# Side-chain changes in a minibinder against a Stappiaceae hydratase

A phenylalanine stood out from a helix of the target, a hydratase from Stappiaceae, and the first helix of a 63-residue minibinder lay against its ring. Every structure described here was a computed model of the two proteins together, and every outcome was a prediction drawn from those models, not a measurement.

Target sequence: MSLTADAPTTQTFTWTPTQADFDAFAKLSGDDNPIHVDPEFSARTRFGRTVSHGMLLYTRVFGHLQDLYPDQDHAVQNLMFPNPSYADEELTLTFTENSDQLGEILIEVARTKDGTVTLSGSCTLKGAA

Starting binder sequence: QLDYSSIEYAEELLAYRRAGRLRIAFQPEGGPLVELTDPDTLVIPFDVPDRPRIEIDLRERLR

Folding the sequences together gives this model.
Amino acid sequence: MSLTADAPTTQTFTWTPTQADFDAFAKLSGDDNPIHVDPEFSARTRFGRTVSHGMLLYTRVFGHLQDLYPDQDHAVQNLMFPNPSYADEELTLTFTENSDQLGEILIEVARTKDGTVTLSGSCTLKGAA
Amino acid sequence: QLDYSSIEYAEELLAYRRAGRLRIAFQPEGGPLVELTDPDTLVIPFDVPDRPRIEIDLRERLR
Repeated sequence: MSLTADAPTTQTFTWTPTQADFDAFAKLSGDDNPIHVDPEFSARTRFGRTVSHGMLLYTRVFGHLQDLYPDQDHAVQNLMFPNPSYADEELTLTFTENSDQLGEILIEVARTKDGTVTLSGSCTLKGAA
Repeated sequence: QLDYSSIEYAEELLAYRRAGRLRIAFQPEGGPLVELTDPDTLVIPFDVPDRPRIEIDLRERLR
């Protein structure tokens, strides 16, 4: 399948994670830190409720990178989680091709409601398309 | 835009890890870069509320 007609600059997706997503990811990943899966524990933290694993957010990013660039390996640099992501609150995922550095994709996940960034990083695509 | 469940993506990620095609490292603030060596988990010790820098390398074609 040819991707030669791809549009250039920014591709955007939405996703609303759920507590069931957090619980399933905890089981699969081995990361069952109570801040992700225990509402009573999390109510006592400064967040007041459960928060997503950072790696769950990357899981969605990975899926989109595989769909957008199916024949290219990638390396992600400076993946960071500056703010928490909450269950049942929609997130917007944005992939921006850097016109100044071919093969570099800027990655952002933010709360759809107010633009608060919950994941950021950059991606270097490798190999031939 | 849709709609693989998060679990399907996570299973795919772990499959890449077990095949040696996905390498994950993290750097806690002020510390050295540390590679995750257990291919059966996706645990970052300083995830939330910590803000470590994470490096991920998908090496599908380099193997």

That phenylalanine was F62. The binder's first helix also covered target A24, F25, L28, Y58, T59 and G63. A long binder loop ran past target S29 to D31, F47 and M55, and the binder's second strand paired with the target strand around V76 to L79. Each variant carried one binder mutation and was compared with the baseline, meaning the best design up to that point.

## A to P at position 10

Binder A10, in the first helix, rested against target F25 and L28. With proline there, the design was predicted to bind far worse, and the baseline was kept. The variant could not be placed on the target with confidence. Proline lacks the backbone NH that a helix needs for its hydrogen bonds, so it probably distorted this part of the binding face.

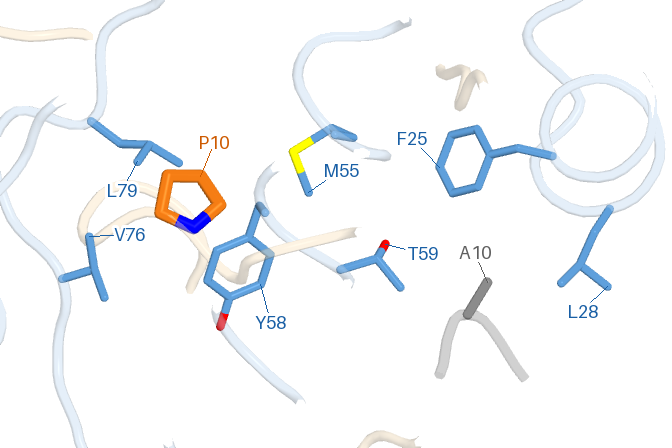
A to P at position 10, laid onto the earlier design's pose, with the old side chain in gray, the new one in orange and target residues including F25 and L28 in blue. These views use one predicted model apiece and draw its polar contacts as dashes; some don't hold up in repeat predictions, and the text doesn't count them.

## D to G at position 50

Binder D50, at the start of the second strand, had no stable contact with the target. The predicted effect of glycine was positive, and this variant became the baseline. G50 made no stable contact either, so the contacts did not explain the gain. Glycine may have eased the turn from loop into strand, or losing the charge may have helped.

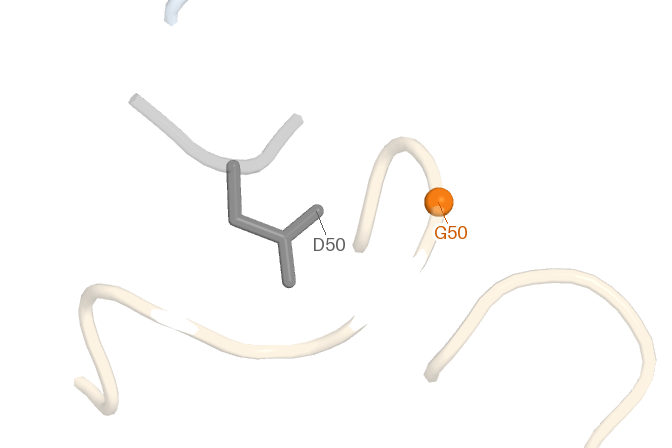
D to G at position 50, with the old binder laid onto the new pose and no target residue near enough to draw.

## F to H at position 46

In the long loop, binder F46 lay against target I35, H36 and F47. Histidine left predicted binding about the same and was not adopted. The smaller, more polar ring held no lasting contact with the target, which suggested that the interface depended little on the packing of F46.

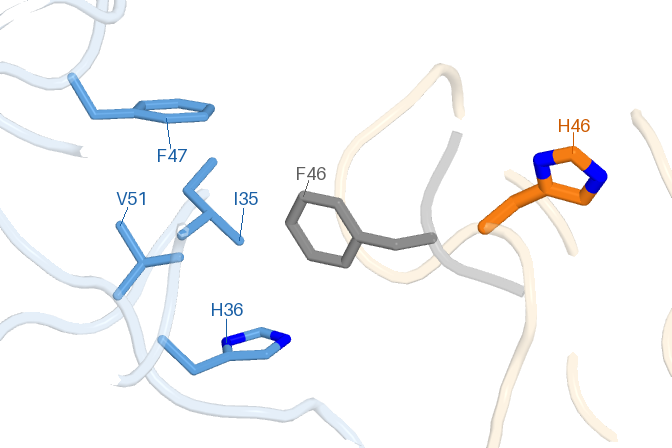
F to H at position 46, with target I35, H36, F47 and V51.

## E to Q at position 55

Binder E55, on the second strand, touched target Q77. The predicted effect of glutamine, similar in shape but uncharged, was neutral, so the baseline stood. Q55 had no consistent partner on the target. Neither the negative charge nor the contact with Q77 appeared to contribute much.

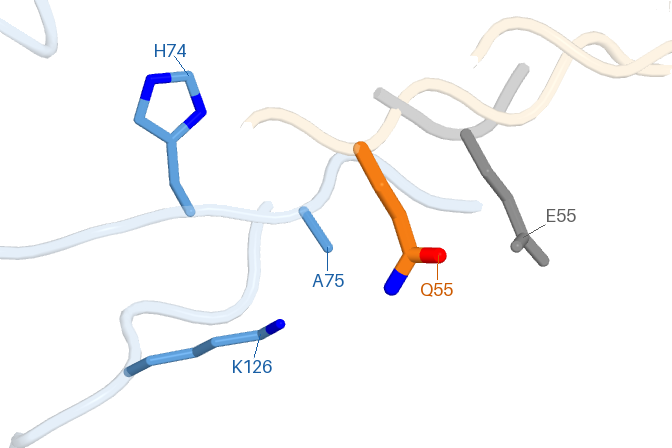
E to Q at position 55, with the old binder laid onto the new pose beside target H74, A75 and K126.

## S to F at position 6

Early in the first helix, binder S6 formed a hydrogen bond with target R60. The phenylalanine variant was predicted to bind about as well as the baseline and was set aside.

The ring gave up that bond and settled against target F25, L56 and T59. Elsewhere, binder Y9, A10 and L42 gained contacts with target Q66, L28 and M55, respectively, while binder I7 lost target A24 and F25. The added hydrophobic packing may only have repaid what was displaced.

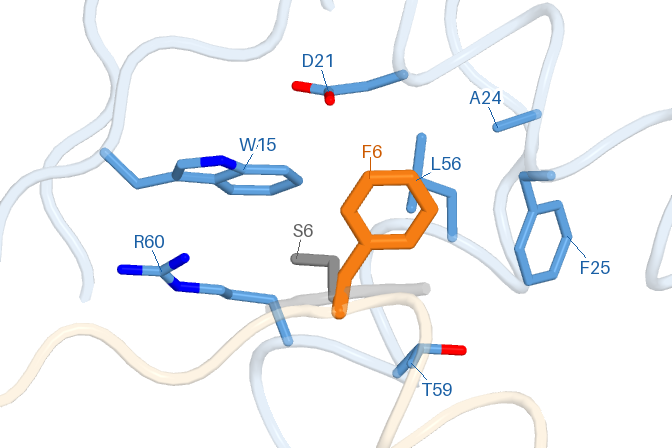
S to F at position 6, with target residues including F25, L56, T59 and R60.

## L to V at position 13

Binder L13 reached from the first helix into a patch formed by target Y58, T59 and F62. Valine had a strongly negative predicted effect, and leucine was retained. No reliable arrangement of the complex emerged. Valine is shorter and branches next to the backbone, so it probably fell short of the aromatic rings while also suiting the helix less well.

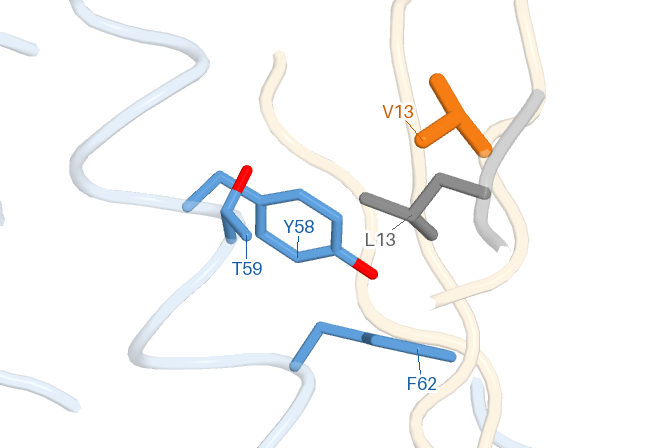
L to V at position 13, laid onto the earlier design's pose beside target Y58, T59 and F62.

## P to V at position 52

Binder P52, in the second strand, only grazed target L79 and M80. The valine variant was predicted to bind far better and became the baseline, with G50 carried along.

V52 formed backbone hydrogen bonds with target N78 and L79 and rested against L79. The likely reason was better strand pairing: valine supplies the backbone NH that proline lacks, and its branched side chain favors an extended conformation. The shape that had seemed a poor fit in the helix apparently suited the strand.

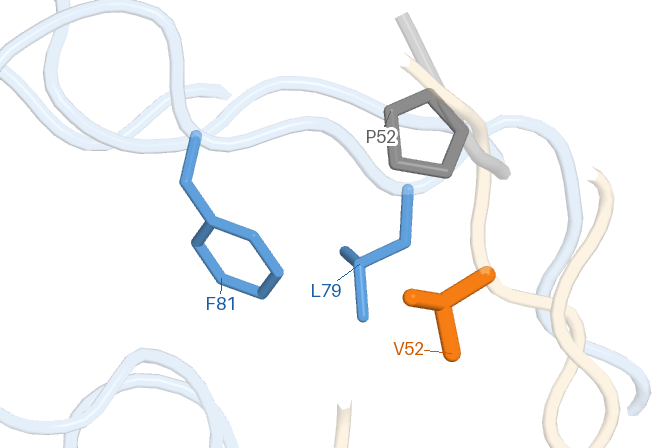
P to V at position 52, with the old binder laid onto the new pose beside target L79 and F81.

## D to R at position 3

Binder D3 sat in the loop before the first helix, without a regular target contact. Arginine gave a positive predicted effect and joined G50 and V52 in the baseline. R3 just brushed target D67. Replacing a negative charge with a positive one near that acid may have improved the electrostatics, although so light a contact left the explanation uncertain.

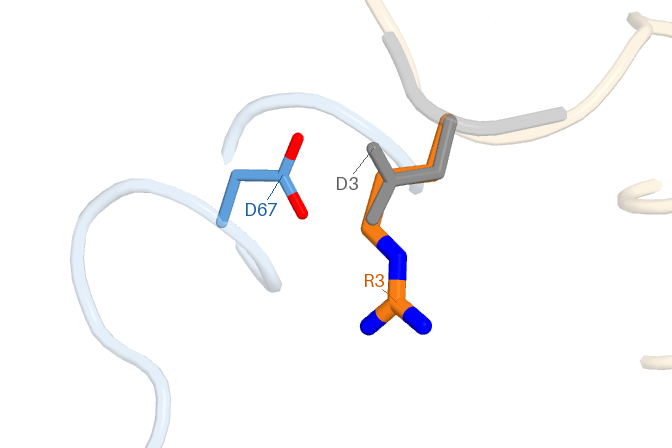
D to R at position 3, with target D67.

## D to N at position 47

From the long loop, binder D47 made a salt bridge with target R46. Predicted binding was essentially unchanged with asparagine, and aspartate stayed. N47 formed a hydrogen bond with the same arginine, while binder E12 lost its hydrogen bond to target Q66. A neutral polar partner seemed to serve R46 about as well as a charged one.

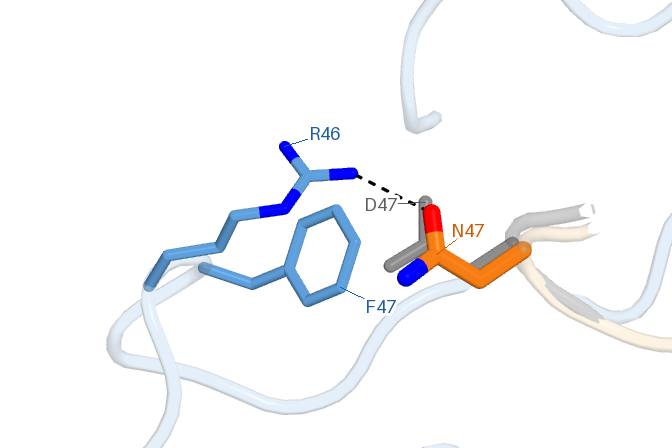
D to N at position 47, with target R46 and F47.

## E to Y at position 12

Binder E12, on the first helix, lay against target F62 and formed a hydrogen bond with target Q66. The tyrosine variant was predicted to bind neither better nor worse and was not carried forward. Y12 found no stable contact, even with the ring of F62 nearby. The position was probably peripheral, since its contacts could be lost at little apparent cost.

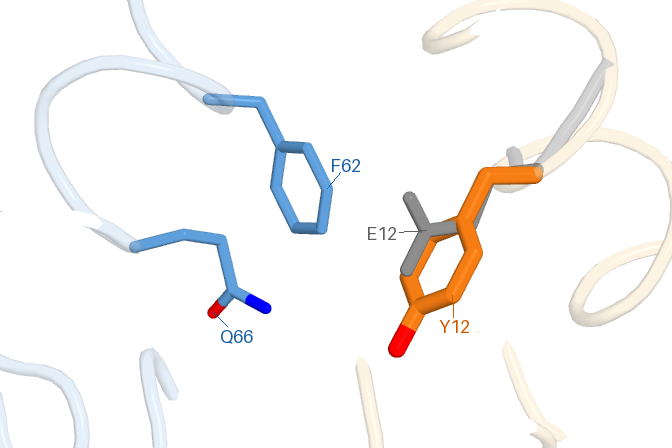
E to Y at position 12, with target F62 and Q66.

## E to K at position 11

Binder E11 leaned on target L28 from the first helix. Reversing its charge with lysine had no appreciable predicted effect, and the baseline remained. K11 kept the contact with L28. Both side chains have a hydrocarbon stem, which probably mattered more to that leucine than the charge at the tip.

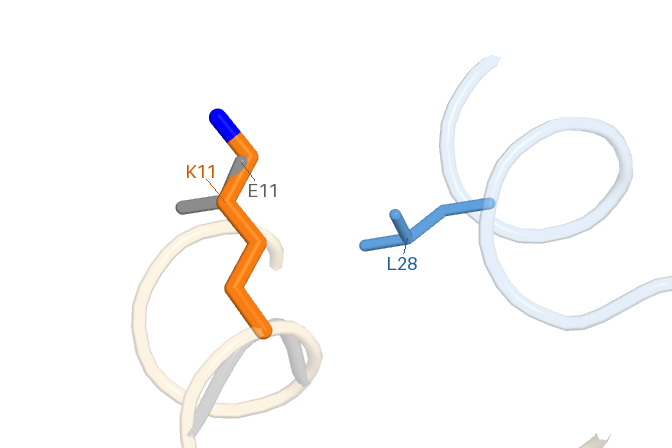
E to K at position 11, with target L28.

## E to R at position 55

In this baseline, binder E55 made only glancing contact with target A75 and V76. With arginine, predicted binding stayed level, so glutamate was kept. R55 skimmed the same residues, and binder L58 gained a backbone hydrogen bond to target D73. Acidic, neutral and basic side chains had now fared alike here, suggesting that this side chain did little at the interface.

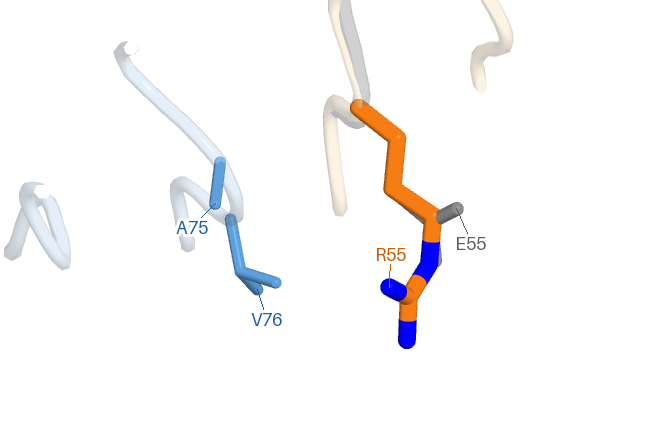
E to R at position 55, with target A75 and V76.

## A to L at position 10

Binder A10 touched target F25 in the baseline. The predicted effect of the larger leucine was neutral, and the mutation was not kept.

L10 reached target F25, L28 and S29, but binder I7 and L42 both lost F25, and the bond from binder E12 to target Q66 disappeared. Leucine seemed to take over surface that its neighbors had already covered. Its acceptance also supported the idea that proline had caused trouble through the backbone rather than through size.

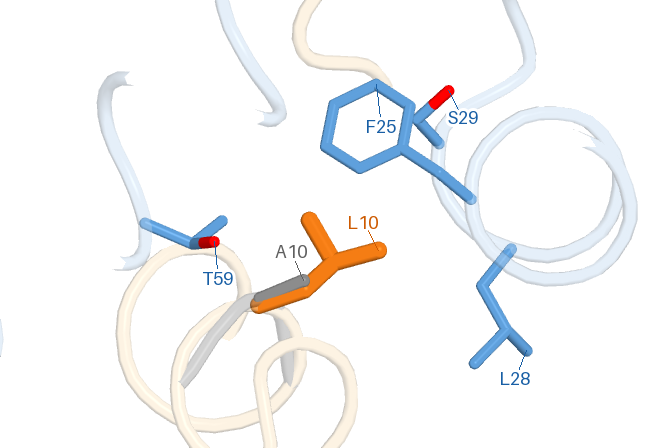
A to L at position 10, with target F25, L28, S29 and T59.

## F to M at position 46

The ring of binder F46 sat among target I35, H36, F47 and V51. The methionine variant was predicted to bind much like the baseline, which stayed in place.

M46 kept target H36 and reached G54 and F81. Binder I44 also gained target G54, while binder D47 lost its salt bridge to target R46. Together with the histidine result, this suggested a loop that could shed or exchange contacts with little consequence.

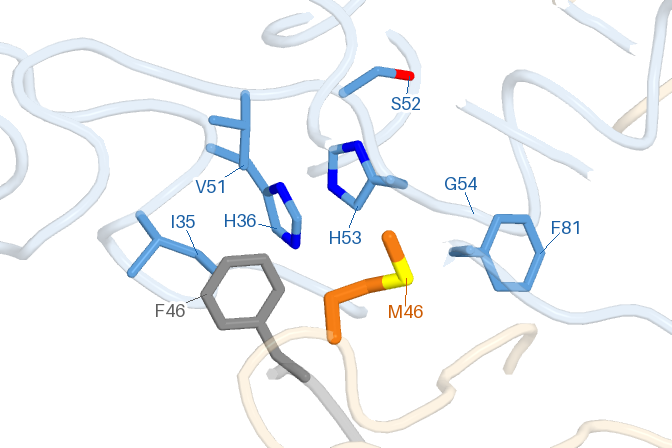
F to M at position 46, with target residues including I35, H36, G54 and F81.

## E to I at position 11

Binder E11, which touched target L28, was replaced with hydrophobic isoleucine. Predicted binding hardly moved, and the baseline was retained. I11 still met L28, and binder E12 lost its hydrogen bond to target Q66. The contact may have been too exposed for a fully nonpolar side chain to add anything.

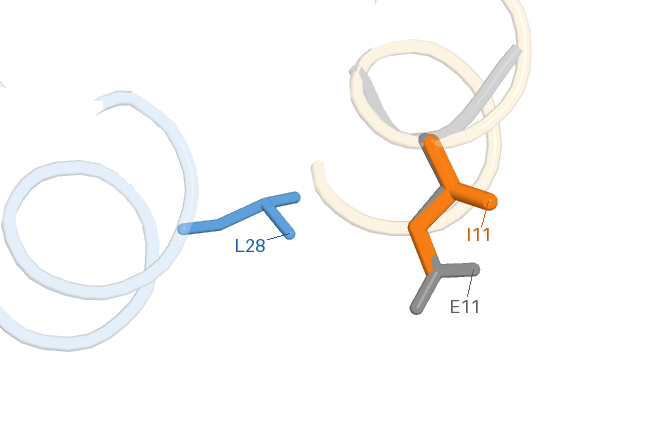
E to I at position 11, with target L28.

## E to R at position 11

Arginine took the place of binder E11 beside target L28. The predicted effect was neutral, and glutamate stayed. R11 preserved the L28 contact, while the bond between binder E12 and target Q66 was again absent. Glutamate, lysine, isoleucine and arginine all seemed to offer enough hydrocarbon for this spot.

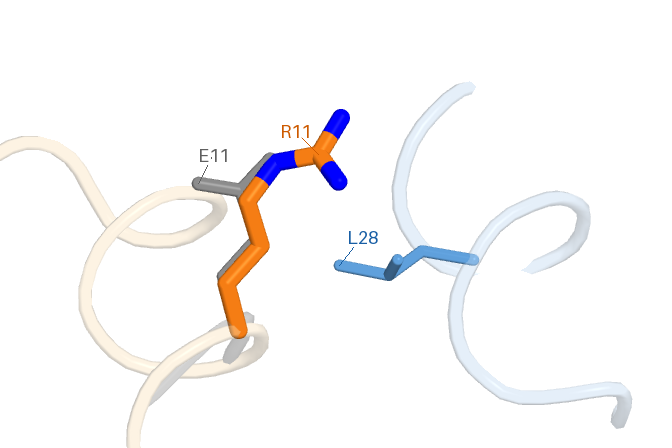
E to R at position 11, with target L28.

## I to K at position 54

Binder I54, in the second strand, nestled against target M55 and Y58, and its backbone formed a hydrogen bond with that of target Q77. The lysine variant was predicted to bind far worse and was dropped.

K54 kept those contacts and also touched target L79, but binder E12 and R61 both lost hydrogen bonds to target Q66. The E12 bond had been lost before without harm. A likelier cause was the placement of a charged amine in a hydrophobic patch, where it would give up water without gaining an acidic partner.

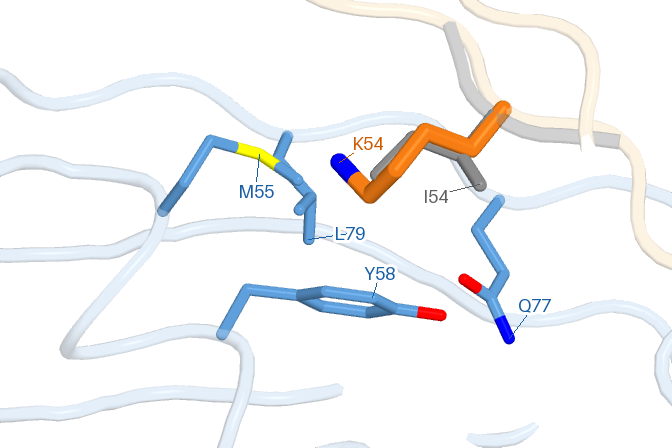
I to K at position 54, with target M55, Y58, Q77 and L79.

## Y to S at position 9

Binder Y9 stretched from the first helix across target T59, F62 and G63. Serine had a negative predicted effect, so tyrosine was kept.

S9 touched only T59, and other contacts shifted. Binder S6 exchanged its hydrogen bond to target R60 for a backbone hydrogen bond to target T59. Binder L42 and R51 gained target S29 and N78, respectively, while binder V52 and R53 lost target F81 and V76. A glycine such as G63 leaves room on a helix surface for a broad ring, and serine was probably too small to cover it or reach F62.

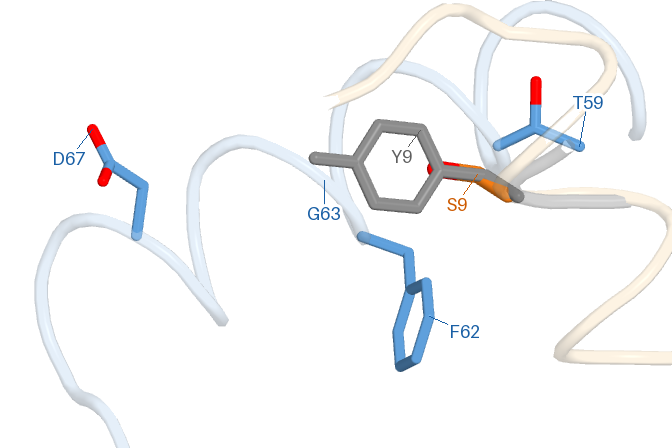
Y to S at position 9, with target T59, F62, G63 and D67.

## The final design

The best design combined D to R at position 3, D to G at position 50 and P to V at position 52. It was predicted to bind far better than the start, and its interface was modeled with confidence.

Final binder sequence: QLRYSSIEYAEELLAYRRAGRLRIAFQPEGGPLVELTDPDTLVIPFDVPGRVRIEIDLRERLR

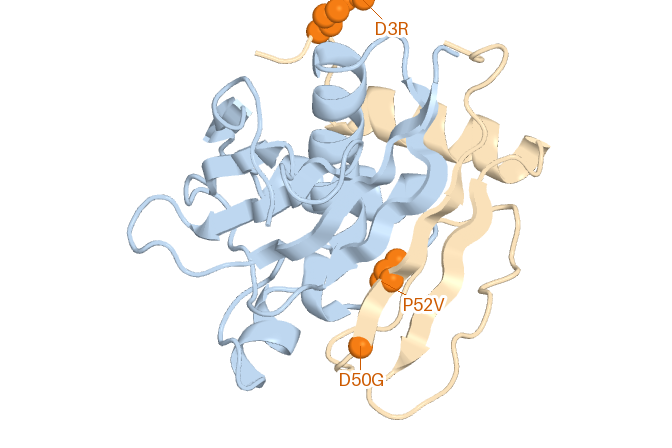
The whole final complex, with the target in pale blue, the binder in pale orange and the side chains that differ from the start as orange spheres.

## What this target wanted from a binder

The predictions favored hydrophobic coverage of the target helix bearing M55, Y58, T59 and F62. On the binder, that meant a broad ring such as tyrosine at position 9, the reach of leucine at 13 and a nonpolar side chain such as isoleucine at 54. They also favored backbone pairing with target Q77 to L79, where valine at binder position 52 gave the largest predicted gain. Glycine at binder position 50 and arginine at 3 were each preferred to aspartate, for less certain reasons.

Binder positions 6, 11, 12, 46, 47 and 55 tolerated the mutations tried, as did position 10 with leucine, but extra bulk there brought no predicted benefit. The changes the predictions disfavored were proline in the contact helix or the pairing strand, smaller side chains at positions 9 and 13, and a charged residue such as lysine at position 54.